Biochemist: The target is a bacterial cupin domain-containing protein, with this sequence: MFVMNEEGKKFDLKEGIHSTIKGFGGGLMAVENKFEEGAVAPDHKHVHEQIAYIVSGEFEFSLNGEKRLLKAGDSLYAASQEEHGCVCIKAGTVLDVFSPQREDFLQR

The starting design is a minibinder: MSEEEAEEIIRQLLRRERSETIPSAMRFAKRSIRRFARRNGLPPSEAEEAIRLMEEQGGRGAQIAANPRWIAEEYGLSPDQLLRLLARQLAES

Co-folded model of the target and the binder:
């Protein structure tokens, strides 16, 4: 499955967080999340393992209550059911990878 | 949803909030809650009251105010309940 830059199913994950599905199948899904400055992904958890990779911008991430500033090139691994969230400090893009795929996102 | 149930939901969400809110998140929250009031035909003064209370408390409530439509839909609150009860619970803290 190729997903070109202008392609992929789009939806708003939250206010000011614009999501594009960049690939999915079997045990993986990639989602590109473009954040407006100040947008919040509230602390949450799910069964899916997740990698968040910062493509651009600046974010304060929370993982199990520990907070860290992440910039382009930085990443986070959240195990199944680990609580995580973030606040966008400087507008940018986060690439989220899930295992297994987020079926709920396919229904959006 | 009953007023008591809605109050408990808002109280629980506020308990889960971060202890301090960074300036850009507060700016986003203010814009979002003002837009929410406008889009739902609610008095602008109600949005400003919630903002005033959030500012007095270091930005407490900003995570709810950043996603008000989503919170209302997720928990089955009317827009009026969300806006009024946010301010009320902040005032009672």
């Amino acid at each position: 499955m190729f997903v070109m830059n202008e392609e992929g199913k789009k939806f708003d994950l939250k206010e000011g967080i614009h999501s594009t599905i960049k690939g999915f199948g079997g045990g993986l899904m990639a989602v590109e999340n473009k954040f407006e400055e100040g947008a919040v992904a509230p602390d949450h958890k799910h069964v899916h393992e997740q990698i968040a990779y910062i493509v651009s911008g600046e974010f304060e991430f929370s993982l199990n209550g520990e907070k860290r500033l992440l910039k382009a090139g930085d990443s986070l691994y959240a195990a199944s059911q680990e609580e995580h969230g973030c606040v966008c400090i400087k507008a940018g893009t986060v690439l989220d990878v899930f295992s297994p795929q987020r079926e709920d996102f396919l229904q959006r | 949803m009953s007023e008591e149930e809605a109050e408990e939901i808002i109280r629980q969400l506020l308990r889960r909030e971060r202890s301090e809110t960074i300036p850009s998140a507060m700016r986003f929250a203010k814009r979002s809650i003002r837009r929410f009031a406008r889009r739902n035909g609610l008095p602008p003064s109600e949005a400003e009251e919630a903002i005033r209370l959030m500012e007095e408390q270091g930005g407490r409530g900003a995570q709810i105010a950043a996603n008000p439509r989503w919170i209302a839909e997720e928990y089955g609150l009317s827009p009026d309940q969300l806006l009024r009860l946010l301010a009320r619970q902040l005032a009672e803290s």

Structural biologist: Every structure and binding outcome we discuss is a computed prediction, not a measurement.

Biochemist: The first step changes the binder's Phe28 to Tyr and Arg69 to Phe. Phe28 rests on the target's Glu15, Gly16, Gly38 and Ala39, while Arg69 grazes target Glu15. How does recognition change?

Structural biologist: Predicted recognition worsens, and no reliable complex emerges. Either substitution could be responsible. The starting design remains our reference, the best so far.

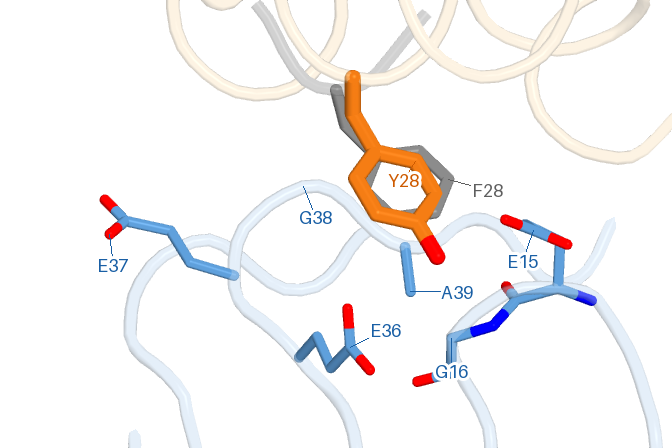
Phe28 to Tyr near target Glu15, Gly16, Gly38 and Ala39, with the old side chain gray, the new one orange and target residues blue. Dashes in these pictures mark polar contacts in a single prediction; a bond that most other predictions lack is treated as absent in the text.

Biochemist: Could Ile22 to Val tighten the hold? This binder loop residue lies against the target's Val87 and Ile89.

Structural biologist: No, the predicted hold stays similar, so the reference stands. Valine only brushes target Ile89, which suggests that isoleucine's extra packing contributes little.

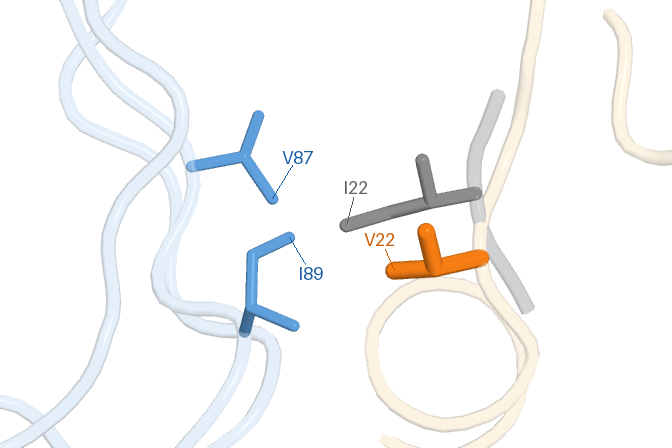
Ile22 to Val beside target Val87 and Ile89.

Biochemist: Ser24, in the binder's second helix, sits against target Glu37. Does Ser24 to Ala make a better or a worse binder?

Structural biologist: A better one, by prediction, and it becomes the reference. Alanine keeps that contact. It favors helices more than serine does and has no hydroxyl to strip of water, either of which may help.

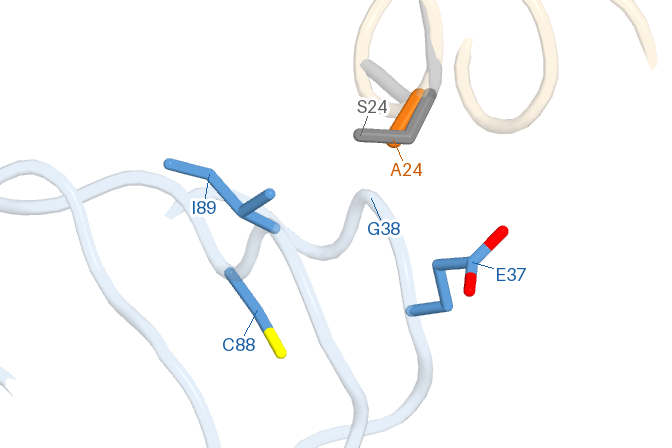
Ser24 to Ala near target Glu37, Gly38, Cys88 and Ile89.

Biochemist: Take Ser19 to Glu with Leu77 to Ile, two binder loop positions without steady target contacts. Is this variant worse than the reference?

Structural biologist: Yes, it is predicted to bind far worse and finds no dependable pose, so both are dropped. The contacts offer no explanation.

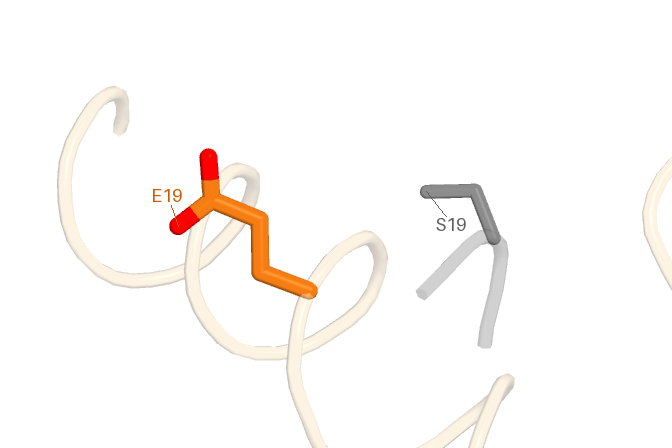
Ser19 to Glu, laid onto the reference pose, with no target residue near enough to draw.

Biochemist: In the binder's fourth helix, Asn67 and Trp70 both lean on target Lys14, and Asn67 hydrogen-bonds to the backbone of target Glu15 and Val40. How do Asn67 to Asp and Trp70 to Tyr alter recognition?

Structural biologist: Modelled recognition worsens sharply, with no trustworthy placement, and we keep neither. Aspartate lacks the amide's hydrogen-bond donor and tyrosine offers a smaller ring, so both are plausible causes.

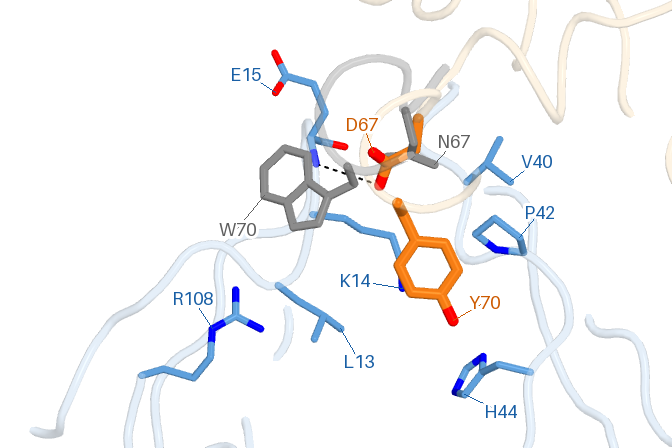
Asn67 to Asp and Trp70 to Tyr near target Lys14, Glu15 and Val40.

Biochemist: Could Ile22 to His with Ser32 to Glu give a tighter hold? In the reference, Ile22 meets target Glu60, Val87 and Ile89, and Ser32 skims target Glu15.

Structural biologist: No, the computed hold is about the same, and the reference stays. His22 contacts only target Ile89, while Glu32 presses a like charge against target Glu15. The binder's Arg35 loses its salt bridge to that glutamate, but its Arg31 gains one to target Glu36, perhaps compensating.

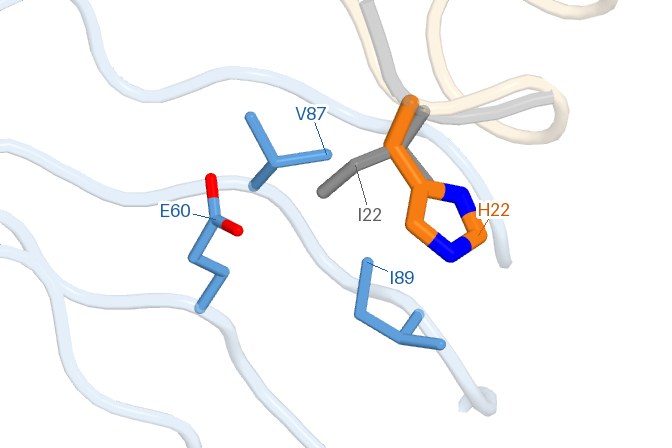
Ile22 to His beside target Glu60, Val87 and Ile89.

Biochemist: Next come Gln12 to Glu and Ala25 to Val. Gln12, in the binder's first helix, has no steady contact, and Ala25, in the second, just reaches target Gly38 and Val87. Better or worse?

Structural biologist: Better, the prediction says, and both enter the reference. Val25 nestles against target Gly38, Val40 and Val87, and binder Phe28 now also meets target Glu36. Glu12 stays out of contact. Filling a hydrophobic gap is the likelier explanation, though the substitutions are not separated.

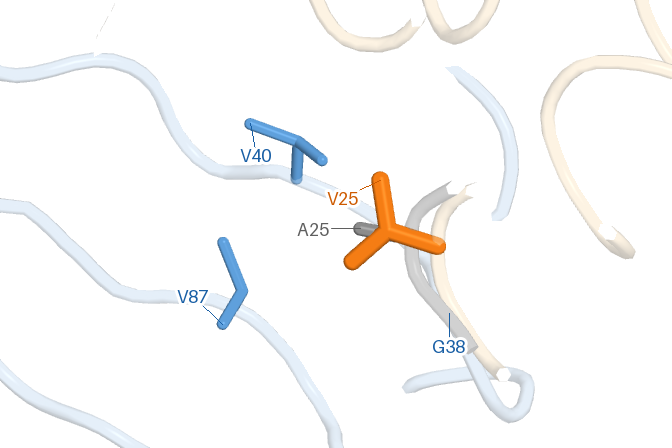
Ala25 to Val among target Gly38, Val40 and Val87.

Biochemist: The binder's Ala24 lightly touches target Glu37, Gly38, Cys88 and Ile89, and its Pro68 rests on target Glu15. Is it worse after Ala24 to Arg and Pro68 to Thr?

Structural biologist: Yes, far worse in the prediction, with no credible complex, so both are discarded. Arginine may be too large for that closely surrounded spot, but the threonine could also contribute.

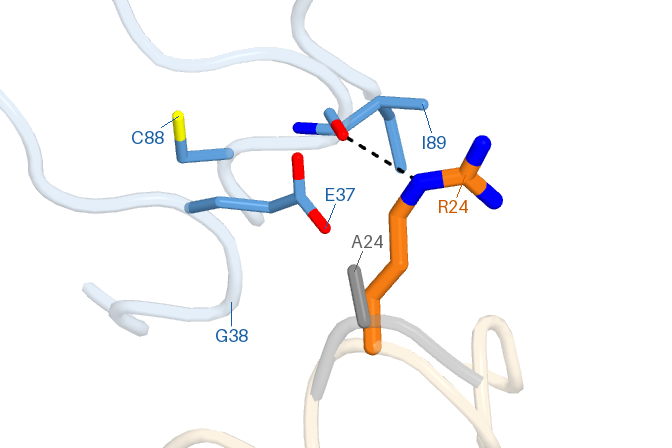
Ala24 to Arg near target Glu37, Gly38, Cys88 and Ile89.

Biochemist: How does Phe28 to Tyr alone affect recognition? The ring currently covers target Glu15, Gly16, Glu36, Gly38 and Ala39.

Structural biologist: Predicted recognition worsens greatly, so phenylalanine stays. Tyrosine keeps most of the packing and even hydrogen-bonds to the backbone of target Glu15 and Gly16. Those bonds may not repay the cost of burying a hydroxyl in a snug site. An added hydrogen bond need not mean a gain.

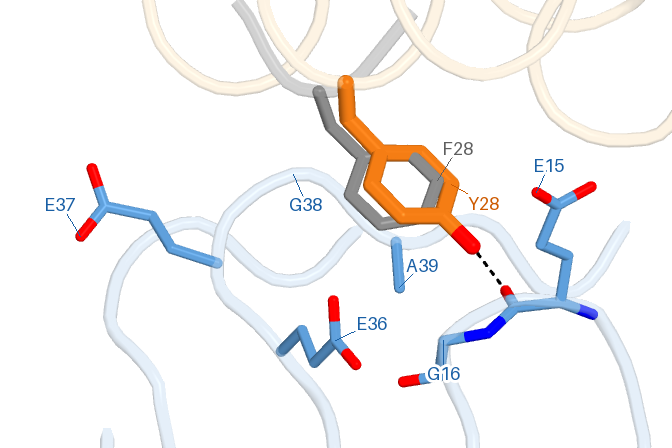
Phe28 to Tyr against target Glu15, Gly16, Glu36, Gly38 and Ala39.

Biochemist: Could Glu20 to Met with Ala24 to Met tighten the hold? The binder's loop residue Glu20 has no steady partner, and Ala24 still grazes target Glu37, Gly38, Cys88 and Ile89.

Structural biologist: No, the modelled hold is much looser, and neither is kept. Met20 finds no partner, and Met24 only brushes target Gly38 and Ile89. The longer side chain at 24 adds no packing and may hold the helix away.

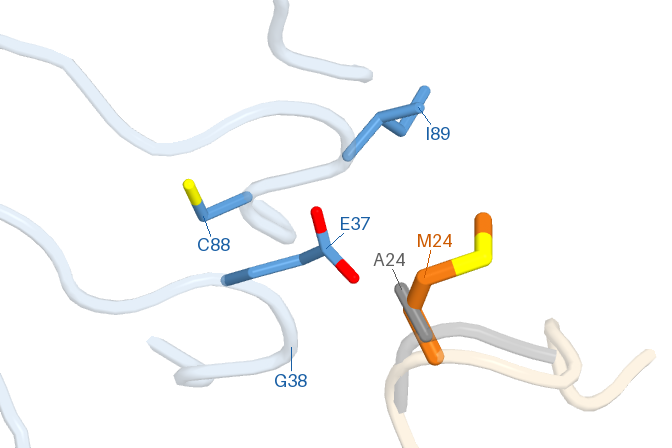
Ala24 to Met near target Glu37, Gly38, Cys88 and Ile89.

Biochemist: What about Ala24 to Val with Phe28 to Trp? The alanine lightly meets the target around Glu37 and Gly38, and the phenylalanine covers the patch around target Gly16 and Gly38. A better or a worse binder?

Structural biologist: A far worse one, as computed, so the reference holds. Val24 lies against target Glu37 and Gly38, Trp28 keeps phenylalanine's partners, and binder Trp70 gains target Pro42. The contacts do not explain the drop, though extra bulk at either position might strain the fit.

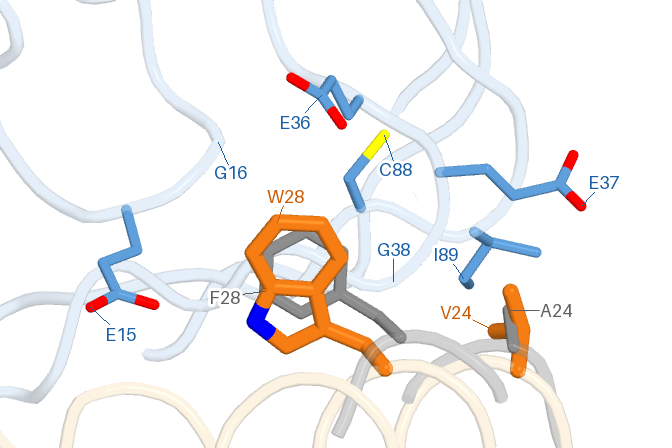
Ala24 to Val and Phe28 to Trp near target Glu15, Gly16, Glu37 and Gly38.

Biochemist: Is the binder worse with Ser19 to Glu by itself? That serine now just reaches the target's Lys67.

Structural biologist: Yes, it is expected to bind far worse, with no settled pose, so serine stays. This substitution could thus account for the earlier loss alongside Leu77 to Ile. So faint a contact explains little; perhaps serine supports the loop's shape.

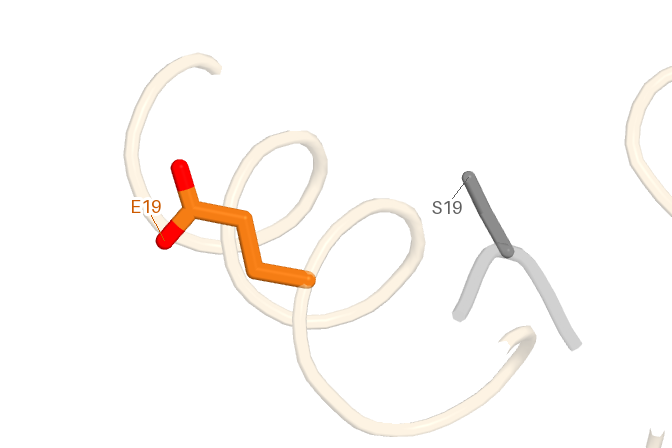
Ser19 to Glu, superimposed on the reference pose, with no target residue close enough to show.

Biochemist: How do Glu46 to Leu and Gln63 to Glu alter recognition? They sit in the binder's third and fourth helices, and neither original residue steadily touches the target.

Structural biologist: Predicted recognition improves, and both join the reference. Neither new residue makes steady contact, but binder Arg18 gains a hydrogen bond to the backbone of target Glu60 and no longer sits close to the like charge of target Lys67. The benefit seems indirect, and I cannot assign it to either substitution.

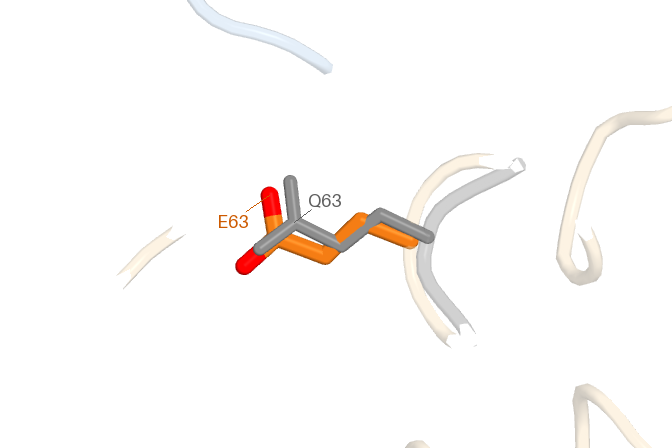
Gln63 to Glu, with no target residue within drawing range.

Biochemist: Could Arg27 to Trp with Asn67 to Gln strengthen the hold? Binder Arg27 forms a salt bridge with target Glu37, and Asn67 meets target Lys14 and the backbone of Glu15 and Val40.

Structural biologist: No, the predicted hold is looser, and both are set aside. Gln67 keeps the backbone bonds and packs more widely, reaching target Pro42, but Trp27 makes no steady contact. Binder Arg18 and Ile22 also lose their respective backbone bond and packing with target Glu60. These losses may outweigh a new salt bridge from binder Arg31 to target Glu36.

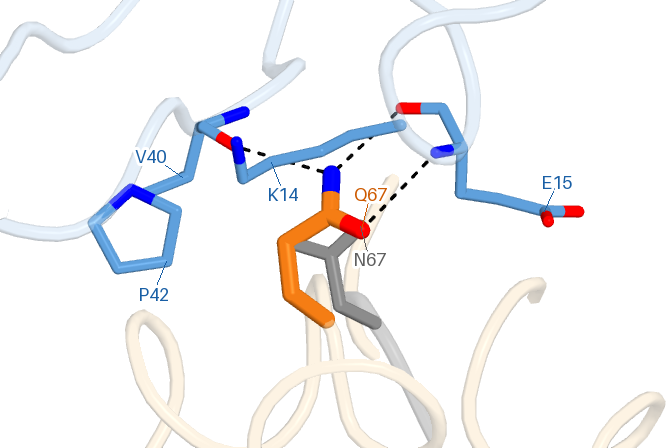
Asn67 to Gln among target Lys14, Glu15, Val40 and Pro42.

Biochemist: Binder Arg18 makes a salt bridge and a backbone hydrogen bond with target Glu60 and lies against target Lys67 and Val87. Binder Arg35 pairs with target Glu15. Do Arg18 to Glu and Arg35 to Met make it better or worse?

Structural biologist: Worse, by prediction, so both arginines stay. Glu18 pairs with target Lys67 instead, Met35 scarcely reaches target Glu15, and binder Arg31 pairs with target Glu36. The new salt bridges apparently do not replace what the two arginines supplied.

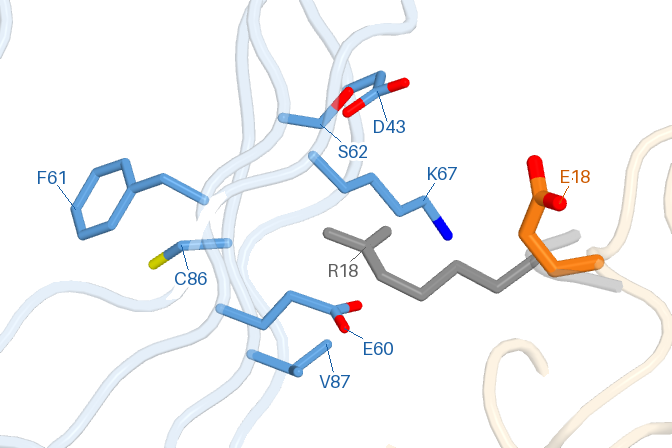
Arg18 to Glu near target Asp43, Glu60, Lys67 and Val87.

Biochemist: Is the binder worse after Ile22 to Ser and Pro68 to Ala? Ile22 rests on target Glu60, Val87 and Ile89, while Pro68, in the fourth helix, now has no steady contact.

Structural biologist: No, it is predicted to bind better and becomes the reference. Ser22 only grazes target Ile89, and Ala68 makes no steady contact. However, binder Ala24 settles against target Ile89 and binder Glu63 against target Val40, although Arg18 again nears the like charge of target Lys67. A smaller loop residue may allow closer seating, or removing proline may relax the helix.

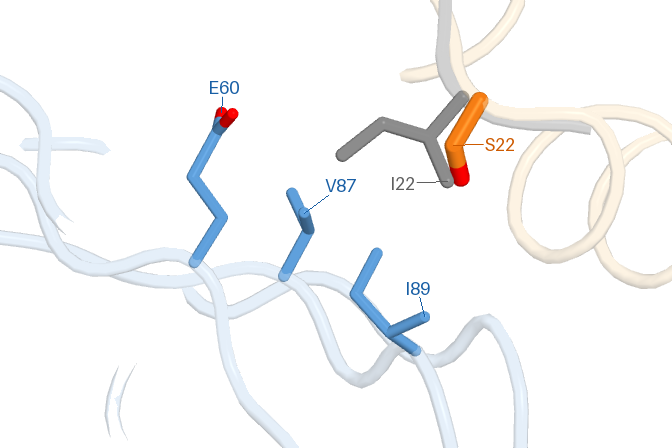
Ile22 to Ser beside target Glu60, Val87 and Ile89.

Biochemist: How do Glu63 to Val and Asn67 to Ala change recognition? Glu63 has that contact with target Val40, and Asn67 still meets target Lys14 and bonds to the backbone of Glu15 and Val40.

Structural biologist: Computed recognition worsens severely, leaving no convincing pose, and neither is retained. Alanine cannot make the amide's hydrogen bonds. That is the likelier cause, though valine may share in it.

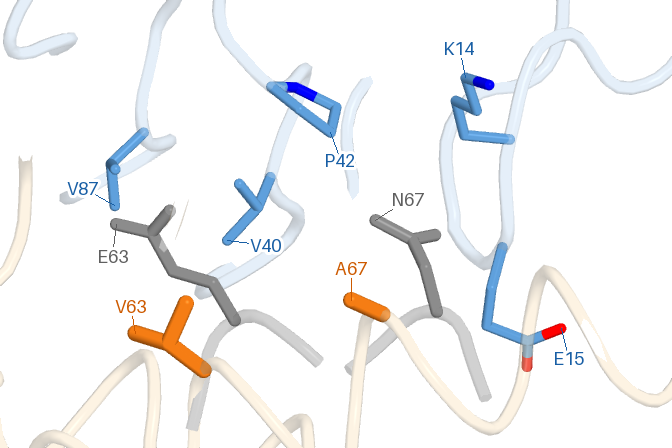
Glu63 to Val and Asn67 to Ala near target Lys14, Glu15 and Val40.

Biochemist: Could Val25 to Leu with Ser32 to Tyr give a firmer hold? Val25 fits against target Gly38, Val40 and Val87, and Ser32 faintly touches target Glu15.

Structural biologist: No, the expected hold is far looser, so the reference is unchanged. Leu25 loses target Gly38, while Tyr32 packs against and hydrogen-bonds to target Glu15. Elsewhere, the binder loses Arg35's salt bridge to target Glu15, Arg18's backbone bond to target Glu60 and Ala66's contact with target Val40. Such scattered losses suggest that added bulk shifts the whole binder.

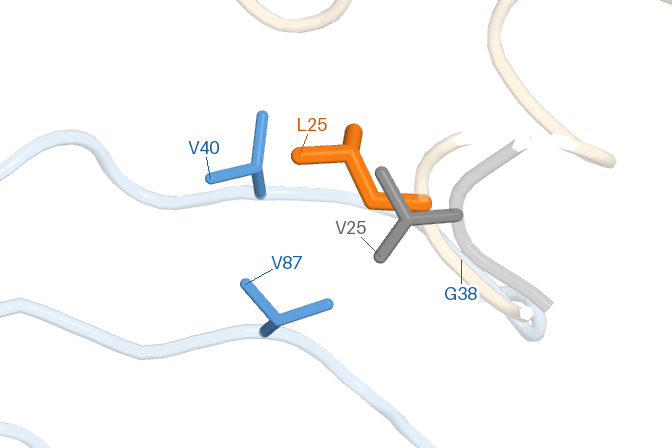
Val25 to Leu among target Gly38, Val40 and Val87.

Biochemist: Do Arg27 to Ile and Phe28 to Ile make a better or a worse binder? Arg27 pairs with target Glu37, and Phe28 covers target Glu15, Gly16, Glu36, Gly38 and Ala39.

Structural biologist: A far worse one in the prediction, with no reliable arrangement, so both are dropped. The pair removes a salt bridge and a flat ring together, and branched isoleucine probably fits the glycine-rich surface poorly.

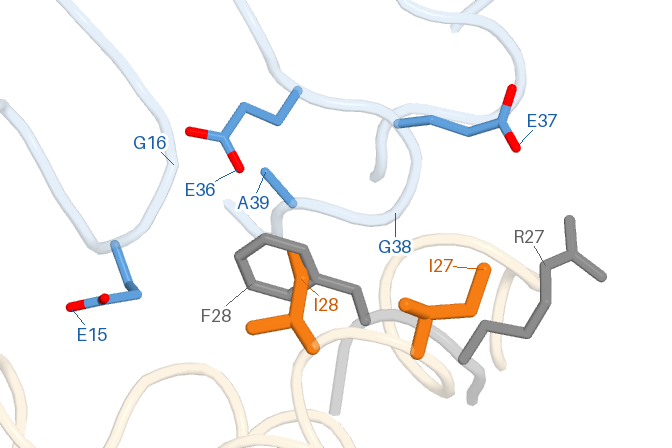
Arg27 to Ile and Phe28 to Ile, laid onto the reference pose near target Glu15, Gly16, Glu37 and Gly38.

Biochemist: Which design comes out best overall?

Structural biologist: The one carrying Gln12 to Glu, Ile22 to Ser, Ser24 to Ala, Ala25 to Val, Glu46 to Leu, Gln63 to Glu and Pro68 to Ala. It is predicted to bind far better than the start, with a confidently modelled interface. Its sequence is: MSEEEAEEIIRELLRRERSETSPAVMRFAKRSIRRFARRNGLPPSLAEEAIRLMEEQGGRGAEIAANARWIAEEYGLSPDQLLRLLARQLAES

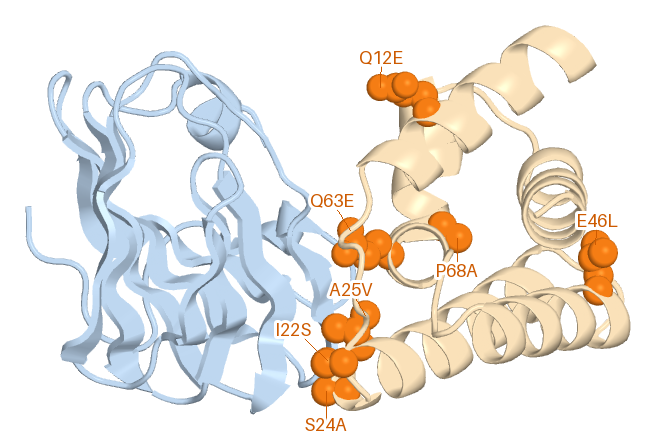
The final complex, with the target pale blue, the binder pale orange and side chains that differ from the start as orange spheres.

Biochemist: What does this target want from a binder?

Structural biologist: The predictions favor a closely fitted second helix: small alanine at 24 against target Ile89, valine at 25 against target Gly38, Val40 and Val87, and phenylalanine at 28 over the patch around target Gly16 and Gly38. In the fourth helix, they favor an amide at 67 for the backbone of target Glu15 and Val40, with Glu63 and Ala66 against target Val40 and Trp70 along target residues 12 to 15.

Around that core, binder arginines meet target glutamates: Arg16 with Glu83, Arg18 with Glu60, Arg27 with Glu37, and Arg35 and Arg69 with Glu15. Binder position 22 needs no large hydrophobic side chain.

The clearest things to avoid are tyrosine at binder position 28 and glutamate at 19, each predicted to be harmful alone. Paired substitutions also argue, less firmly, against outgrowing alanine at 24 or valine at 25, losing the amide at 67, and replacing the arginines at 18, 27 and 35.